A glutamine sits in a long loop near the N-terminus of a thioesterase domain-containing protein from Pseudomonadota, close to a helix bearing phenylalanine and leucine side chains. That surface was the target for a series of mutants of a 115-residue nanobody. The structures and outcomes described here were all computed, and none was verified by measurement.

Target sequence: MAIWFTDYSDLDLNQGYVGLDKHLEIEFLELGEDYLRAKMPVNENTKQPMGLLHGGASCVLAESVASFAAFLCIDPKLKTVVGLNLYASHLKSAKSGYVFGKAKPKHIGKSTSVWEVEITNEKDELITLVEFTAMHKDIKK

Starting nanobody: QLQLVESGGGLVQAGGSMRLSCAASRNLLLMEVGWHRQAPGKQRELVAKIGRKDTEYADSVKGRFTISRDNTKNTVYLQMNSLKVEDTAVYYCAALNLYRGEEYWGQGTQVTVSS

Modelled complex:
């Protein structure tokens, strides 16, 4: 069974694409029953000075995919999501092409959720492993 | 980019009925959608809005207007009954993305209620 707040099977995952996600060209790919996937290019905007994918850019990808996944688990009329922590291990470099973030839940509670994001290259090799904690905050009236 | 196109406006006698449609170029699943109106010389005001499950109406239209949505057609409707001359306005469809906050507006459709 799906973990989402409601049936989002027809959701346009990239509608309202603005800000940092747009600048880094992050594109959401697939909403599964218990995961969300996105990709990000390795290009001028995501590289560090030596020409490798910036570890910070990988963290942005992880936060974006996990944050949106967490948001899809809550009632958007009553609550919103903010990031509480992000913990990343950068295990392999990337020079070109795309990297892919897949967020899966470790815990979904009333006030928090914890997500594991695996960032992989085009060969499905692990680049970065992330644990992300979202806080589910009540919307002020 | 999401585009909204209103239709169904026109001329109607007081006491009559009319249905407006707002067709969206993409799905509306995370969108709150509303109808707004602007009468000549007045500020634009909210008429009705619909999220996923709930609706809200301006006091001036409660009991007479009904907003509904059909997500399979990416369309939101405003059924207007018991129309009054003071309902004469340009009616605009607007959508707000509940996660990203981006707002989209249609070009409007004229509704004219004659006595």
């Amino acid at each position: 069974m799906a973990i989402w707040f409601t049936d989002y099977s027809d959701l346009d995952l990239n509608q309202g694409y603005v800000g940092l996600d747009k600048h880094l060209e992050i594109e959401f790919l697939e909403l599964g029953e218990d995961y969300l996937r996105a990709k990000m290019p390795v290009n001028e905007n995501t590289k560090q000075p030596m020409g490798l994918l910036h570890g910070g850019a990988s963290c942005v990808l992880a936060e974006s995919v996990a944050s949106f996944a967490a948001f899809l688990c809550i009632d958007p009329k009553l609550k919103t999501v903010v990031g509480l922590n992000l913990y990343a291990s950068h295990l392999k470099s990337a020079k070109s092409g795309y990297v892919f973030g897949k967020a899966k839940p470790k815990h979904i509670g009333k006030s928090t959720s914890v997500w594991e994001v695996e960032i992989t290259n085009e060969k499905d090799e692990l680049i970065t492993l992330v644990e992300f904690t979202a806080m589910h905050k009540d919307i002020k009236k | 980019q999401l585009q909204l196109v209103e239709s169904g406006g026109g001329l109607v006698q007081a006491g009559g009925s009319m249905r407006l449609s707002c067709a969206a170029s993409r799905n509306l699943l995370l969108m709150e959608v509303g109808w707004h109106r602007q009468a000549p010389g007045k500020q634009r005001e909210l008429v009705a809005k619909i999220g996923r499950k709930d609706t809200e109406y301006a006091d001036s239209v409660k009991g007479r207007f009904t907003i509904s949505r059909d997500n399979t057609k990416n369309t939101v409707y405003l059924q207007m009954n018991s129309l009054k001359v003071e309902d004469t306005a340009v009616y605009y469809c607007a959508a707000l993305n509940l996660y990203r906050g981006e707002e989209y507006w249609g070009q409007g459709t004229q509704v004219t209620v004659s006595s």

In the starting model, the binder's Leu2, Met31 and Asn97 gathered around that glutamine, Gln15, while its Leu30 and Tyr99 rested on the target helix. Numbering runs sequentially along each chain and follows no antibody scheme. Each mutant was built on and compared with the incumbent, the best design up to that point.

## Mutant 1: position 100

On a quick pass, tyrosine in place of the binder's Arg100 seemed to hurt predicted binding. This CDR3 arginine had hydrogen-bonded to the backbone of target Leu13 and Gln15 and leaned on Gly16. Tyrosine lay against target Gly16 and Tyr17 but lost the hydrogen bonds, and binder Glu102 slipped off Gly16. Ring packing was probably a poor trade for arginine's ability to bridge backbone carbonyls.

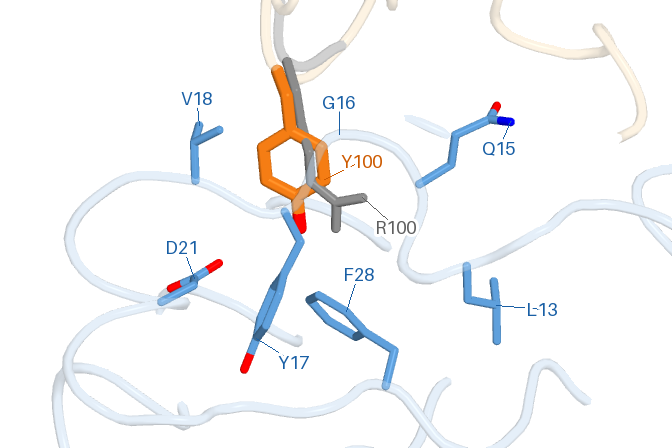
Tyrosine (new side chain, orange) in place of Arg100 (old side chain, gray), with target residues including Leu13, Gln15, Gly16 and Tyr17 in blue. Dashes in these pictures mark polar contacts in a single prediction; the description keeps to bonds found in a majority of the models.

## Mutant 2: positions 30 and 99

For serine in place of the binder's Leu30 and phenylalanine in place of Tyr99, the predicted outcome was a large loss of affinity. Leu30 had nestled among target Tyr8, Leu11, Phe68, Phe71 and Leu72, with Tyr99 sharing the phenylalanines. The mutant could not be placed reliably on the target. A small, polar serine seems ill suited to that greasy patch, though the missing tyrosine hydroxyl may also have mattered.

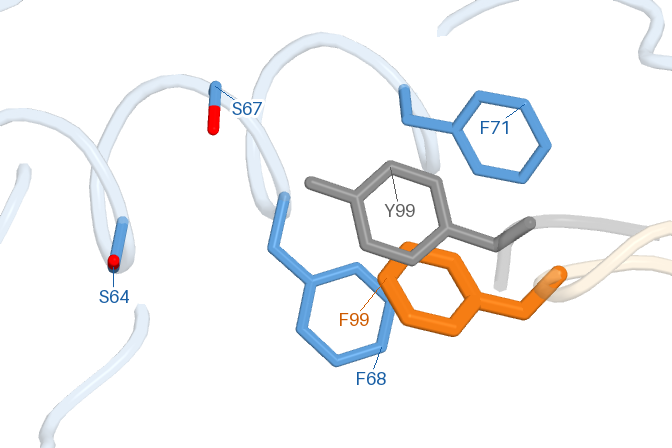
Phenylalanine in place of Tyr99, beside target Ser64, Ser67, Phe68 and Phe71.

## Mutant 3: positions 98, 100 and 101

With proline in place of Leu98, lysine in place of Arg100 and aspartate in place of Gly101, the nanobody was predicted to be a much weaker binder. Leu98 had only grazed target Phe71 and Gly101 had no lasting contact, whereas Arg100 held the target loop's backbone. No dependable binding mode emerged. Besides removing the arginine, adding a proline and replacing a glycine could have reshaped CDR3.

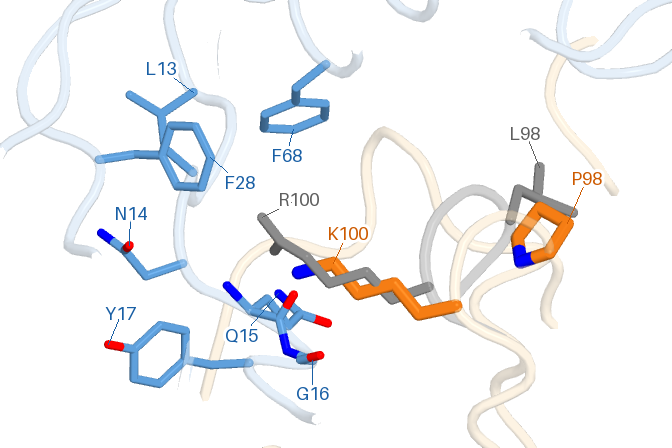
Lysine in place of Arg100 and proline in place of Leu98, overlaid on the earlier design's pose near target Leu13, Asn14, Gln15 and Gly16.

## Mutant 4: position 100

The nanobody with only lysine in place of Arg100 showed sharply reduced binding in the model. Arginine's hydrogen bonds to target Leu13 and Gln15 gave way to an uncertain pose, so positive charge alone was apparently not enough. Lysine's amine cannot reproduce the broad, flat array of donors on arginine. Tyrosine may have fared less badly because its ring offered some packing in return.

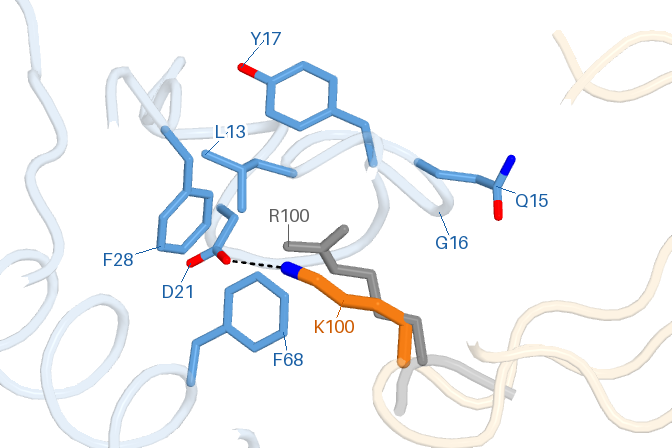
Lysine in place of Arg100, near target Leu13, Gln15, Gly16 and Asp21.

## Mutant 5: positions 26, 52 and 99

With asparagine in place of the binder's Arg26, alanine in place of Arg52 and leucine in place of Tyr99, computed binding was far worse than the incumbent's. Arg26 had formed a salt bridge with target Asp12, Arg52 had brushed target Thr6 and Tyr8, and Tyr99 had covered target Phe68 and Phe71. The mutant found no convincing fit. Losing the charge pair or the ring could each have contributed.

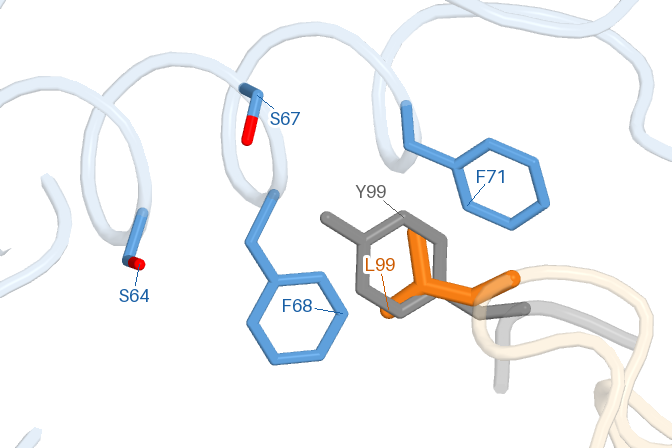
Leucine in place of Tyr99, with target Ser64, Ser67, Phe68 and Phe71.

## Mutant 6: position 31

Introducing asparagine in place of the binder's Met31 was predicted to raise binding. Methionine had simply rested against target Gln15, whereas asparagine hydrogen-bonded to it. Amides can both donate and accept hydrogen bonds, which plausibly made this CDR1 residue a better partner for glutamine.

Elsewhere, binder Leu30, Arg52 and Lys53 picked up target Pro76, Ile139 and Leu78, respectively. Binder Leu29 left target Asp10, binder Asp54 lost its salt bridge to target Lys77, and binder Asn97 released the Gln15 backbone. This mutant became the incumbent.

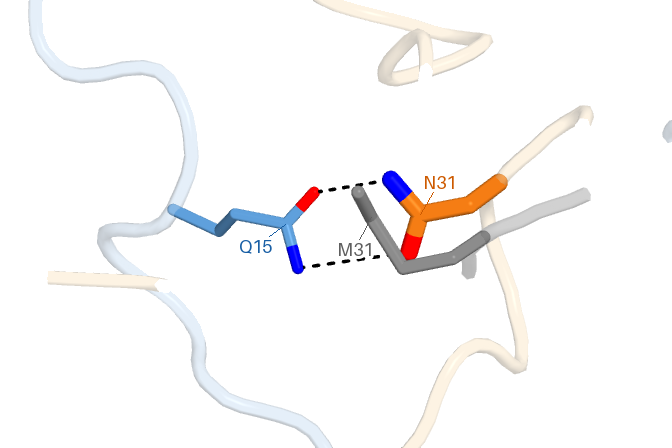
Asparagine in place of Met31, next to target Gln15.

## Mutant 7: position 97

Phenylalanine in place of the binder's Asn97 appeared to hurt modelled binding badly. The asparagine had been hydrogen-bonding to target Gln15, and the ring instead pressed against Gln15, Gly16 and Phe68. Binder Arg100 gained a salt bridge with target Asp21 but let go of the Leu13 and Gln15 backbone. The added bulk probably disrupted a polar network worth more than the new contacts.

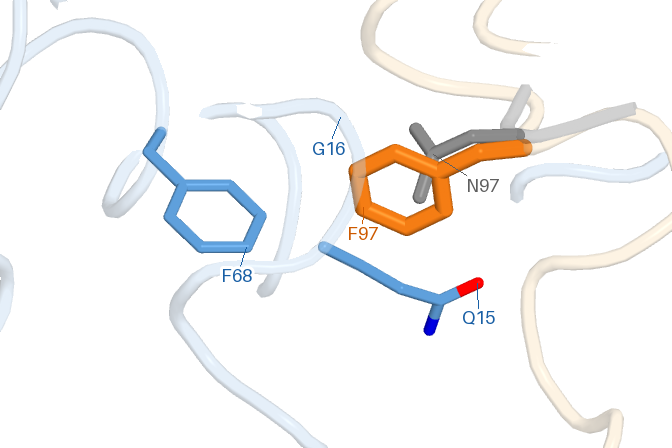
Phenylalanine in place of Asn97, among target Gln15, Gly16 and Phe68.

## Mutant 8: positions 102 and 104

For valine in place of the binder's Glu102 and phenylalanine in place of Tyr104, the prediction was a gain of affinity. Valine kept glutamate's contacts with target Gly16 and Val18. Phenylalanine stayed on target Gln15 and packed against Gly16, where tyrosine had made a backbone hydrogen bond. Nonpolar side chains may suit this stretch better, although neither substitution was tried alone.

Binder Leu29 and Asp54 also recovered their contact with target Asp10 and salt bridge with Lys77, while the recently gained contacts with target Pro76, Ile139 and Leu78 disappeared. Both substitutions were carried forward.

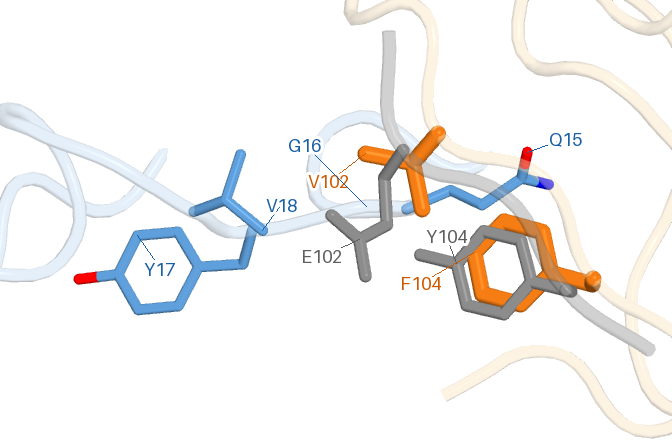
Phenylalanine in place of Tyr104 and valine in place of Glu102, along target Gln15 to Val18.

## Mutant 9: positions 31 and 32

With serine in place of Asn31 and threonine in place of Glu32, the nanobody was modelled as a far weaker binder than the incumbent. Serine still hydrogen-bonded to target Gln15, and neither residue at binder position 32 touched the target consistently. The contacts do not explain this drop.

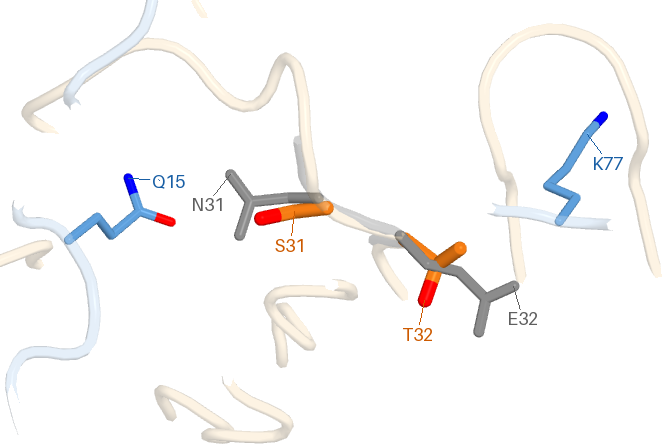
Serine in place of Asn31 and threonine in place of Glu32, with target Gln15 and Lys77.

## Mutant 10: position 104

The mutant with serine in place of the binder's Phe104 showed reduced predicted binding. The ring had covered target Gln15 and Gly16, while serine made no persistent contact and was probably too short. A new hydrogen bond from the backbone of binder Asn27 to Gln15 evidently did not compensate.

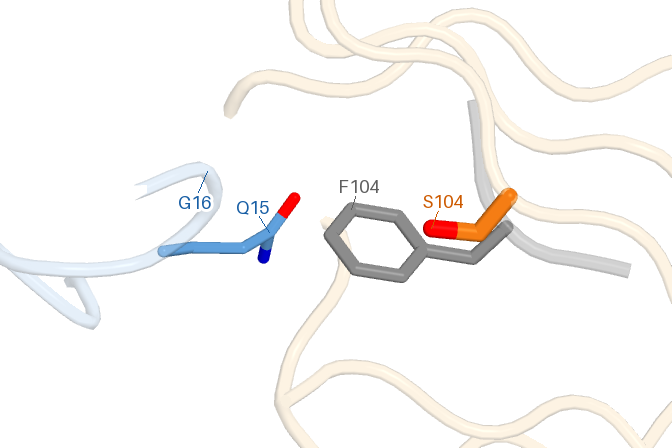
Serine in place of Phe104, with target Gln15 and Gly16.

## Mutant 11: positions 30 and 100

With phenylalanine in place of the binder's Leu30 and glutamate in place of Arg100, expected binding fell far below the incumbent's. The model no longer settled on a trustworthy complex. Glutamate cannot donate the hydrogen bonds arginine gave to target Leu13 and Gln15, and phenylalanine may have crowded leucine's niche by target Tyr8, Phe68 and Phe71. The two effects could not be separated.

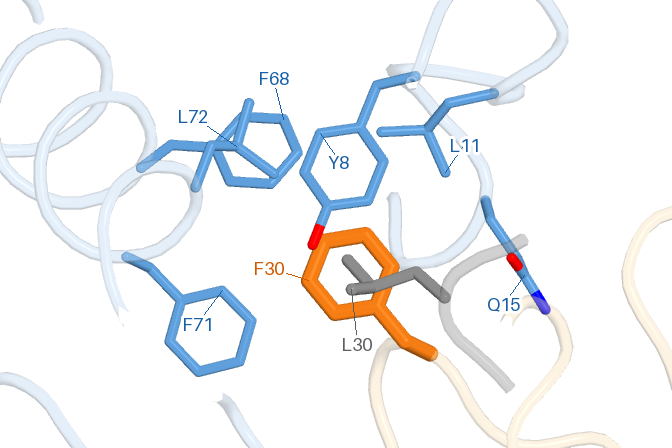
Phenylalanine in place of Leu30, among target Tyr8, Leu11, Phe68, Phe71 and Leu72.

## Mutant 12: positions 27, 52 and 98

Introducing tyrosine in place of the binder's Asn27, lysine in place of Arg52 and glutamine in place of Leu98 was predicted to lower binding steeply. Asn27 had hydrogen-bonded to the backbone of target Asp10 and touched Leu11. In this incumbent, Arg52 also hydrogen-bonded to target Thr6, and Leu98 lay on target Pro76. The mutant's placement was too uncertain to show which contact was missed most.

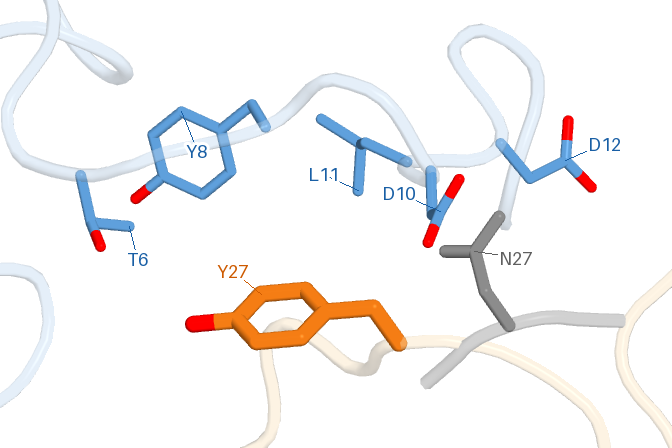
Tyrosine in place of Asn27, near target Tyr8, Asp10, Leu11 and Asp12.

## Mutant 13: positions 27, 51 and 55

Glutamate in place of the binder's Asn27, tyrosine in place of Gly51 and isoleucine in place of Thr55 together seemed to help predicted binding. Glu27 lay along target Asp10 and Leu11, and hydrogen-bonded to the backbone of Asp12 where asparagine had used that of Asp10. In CDR2, Tyr51 reached target Pro76 and Lys77, which glycine had not, while position 55 stayed out of steady contact.

Binder Arg100 added a contact with target Asn14. Less favorably, target Lys77 lost its salt bridge to binder Asp54 and sat near the like charge of binder Lys49. The extra packing may have outweighed those costs, but no single substitution can take the credit. All three passed into the new incumbent.

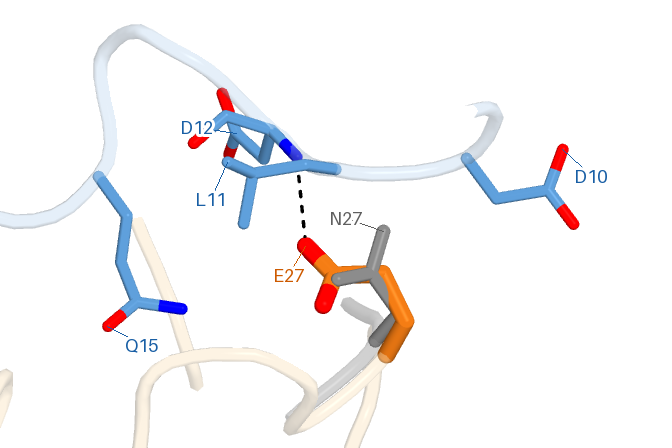
Glutamate in place of Asn27, beside target Asp10, Leu11, Asp12 and Gln15.

## Mutant 14: positions 99 and 100

For isoleucine in place of both Tyr99 and Arg100 in the binder, the computed outcome was a large loss of affinity. Ile99 touched target Gln15, Phe68 and Phe71 but lacked tyrosine's contact with Ser67 and its hydrogen bond to the Phe68 backbone. Ile100 retained only target Gly16. Binder Arg26 and Glu27 took up contacts with Gln15 as binder Gln1 and Leu2 lost their hold on the loop. Hydrophobic contact apparently could not replace the bonds to the target backbone.

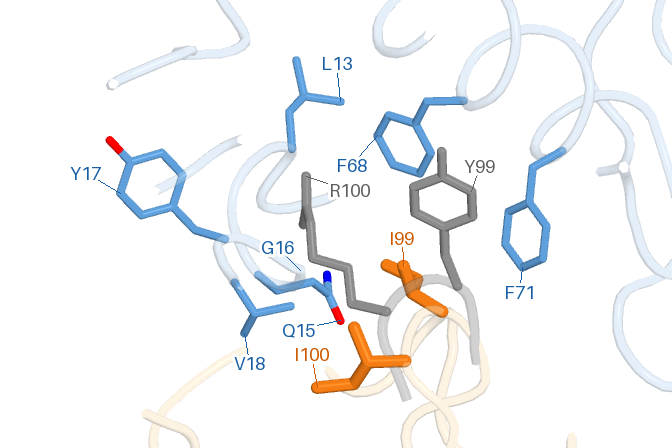
Isoleucine in place of both Tyr99 and Arg100, with target Leu13, Gln15, Gly16, Phe68 and Phe71.

## Mutant 15: positions 30 and 104

Methionine in place of Leu30 and glutamine in place of Phe104 made the nanobody a weaker predicted binder. Methionine kept target Tyr8 and Phe71 and added Leu11, but gave up Phe68 and Leu72. Glutamine lost the ring's contact with target Gln15, and binder Gln1 lost its hydrogen bond to the target Gly16 backbone. Poorer packing at either position could account for the result.

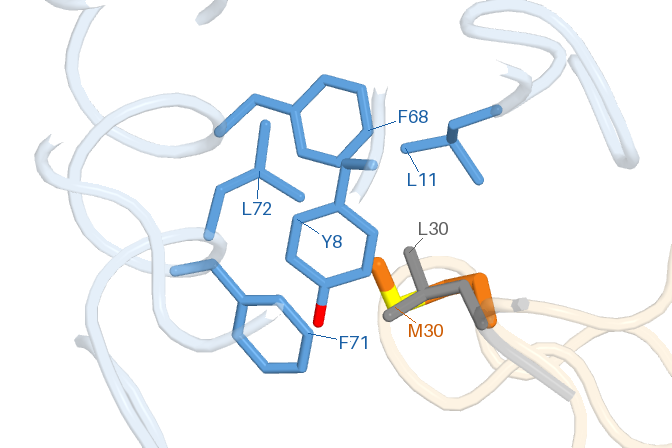
Methionine in place of Leu30, with target Tyr8, Leu11, Phe68, Phe71 and Leu72.

## Mutant 16: positions 27 and 99

The mutant with arginine in place of the binder's Glu27 and leucine in place of Tyr99 showed reduced binding in the prediction. Arginine traded glutamate's packing and hydrogen bond for a salt bridge with target Asp10. Leucine still met target Phe68 and Phe71 but missed Ser67 and the backbone hydrogen bond, while binder Leu30 came away from target Phe68 and Leu72. A looser fit on the helix may have cost more than the charge pair returned.

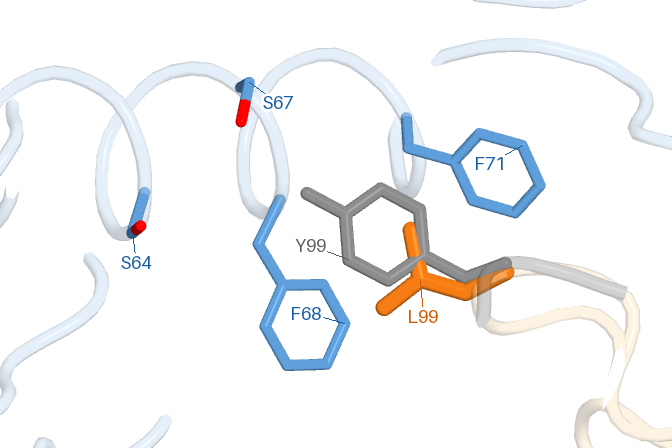
Leucine in place of Tyr99, near target Ser64, Ser67, Phe68 and Phe71.

## Mutant 17: positions 29 and 104

With asparagine in place of the binder's Leu29 and serine in place of Phe104, modelled binding was worse than the incumbent's. Leucine had lain across target Tyr8, Asp10 and Leu11, whereas asparagine only skimmed Asp7 and Tyr8. Serine again fell short of target Gln15, and binder Gln1 released target Gly16. Because Ser104 had already been unfavorable alone, the share due to Asn29 was unclear.

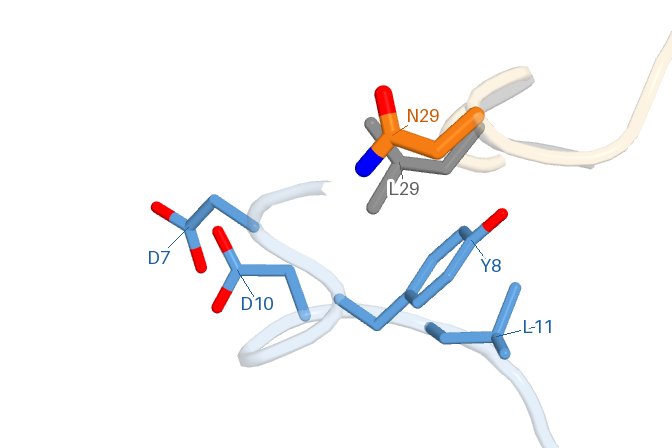
Asparagine in place of Leu29, with target Asp7, Tyr8, Asp10 and Leu11.

## Mutant 18: position 29

Introducing phenylalanine in place of the binder's Leu29 was expected to lower binding. The ring met the same target residues as leucine: Tyr8, Asp10 and Leu11. Leucine's shape may fit better, but the contacts alone offered no explanation.

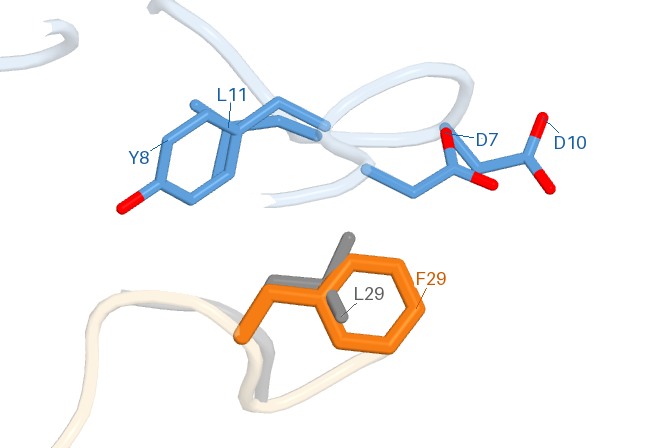
Phenylalanine in place of Leu29, with target Asp7, Tyr8, Asp10 and Leu11.

## What the target wants

The best design overall was mutant 13, which was predicted to bind far better than the start. It carried Asn31, Val102 and Phe104 from earlier incumbents, along with its own Glu27, Tyr51 and Ile55.

Final nanobody: QLQLVESGGGLVQAGGSMRLSCAASRELLLNEVGWHRQAPGKQRELVAKIYRKDIEYADSVKGRFTISRDNTKNTVYLQMNSLKVEDTAVYYCAALNLYRGVEFWGQGTQVTVSS

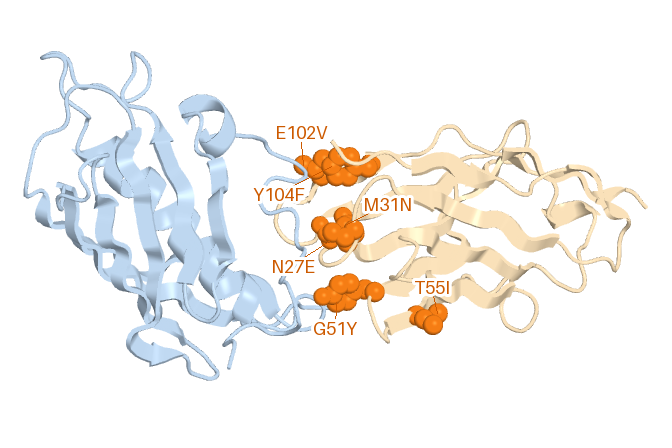
The whole final complex, with the target in pale blue, the binder in pale orange and the side chains that differ from the start as orange spheres.

Along the target loop around Gln15, the predictions favored specific hydrogen bonding flanked by nonpolar packing. Single substitutions supported arginine at binder position 100 to hold the loop's backbone, asparagines at 31 and 97 to pair with Gln15, and a ring at 104 to cover it. They also favored leucine over phenylalanine at binder position 29, beside target Tyr8 and Leu11.

On the helical patch around target Phe68 and Phe71, the predictions favored keeping the binder's Leu30 and Tyr99, though that evidence came only from combined substitutions. The same caution applies to binder Val102 against target Val18, binder Tyr51 against target Pro76 and Lys77, and binder Arg26 and Glu27 along target Asp10 to Asp12.

The changes to avoid, by these predictions, were replacing the binder's Arg100, even with lysine, putting a bulky ring at 97 or 29, and exchanging Phe104 for a small polar residue. Mutants that gained a salt bridge while giving up hydrogen bonds to the target backbone were also predicted to bind less well.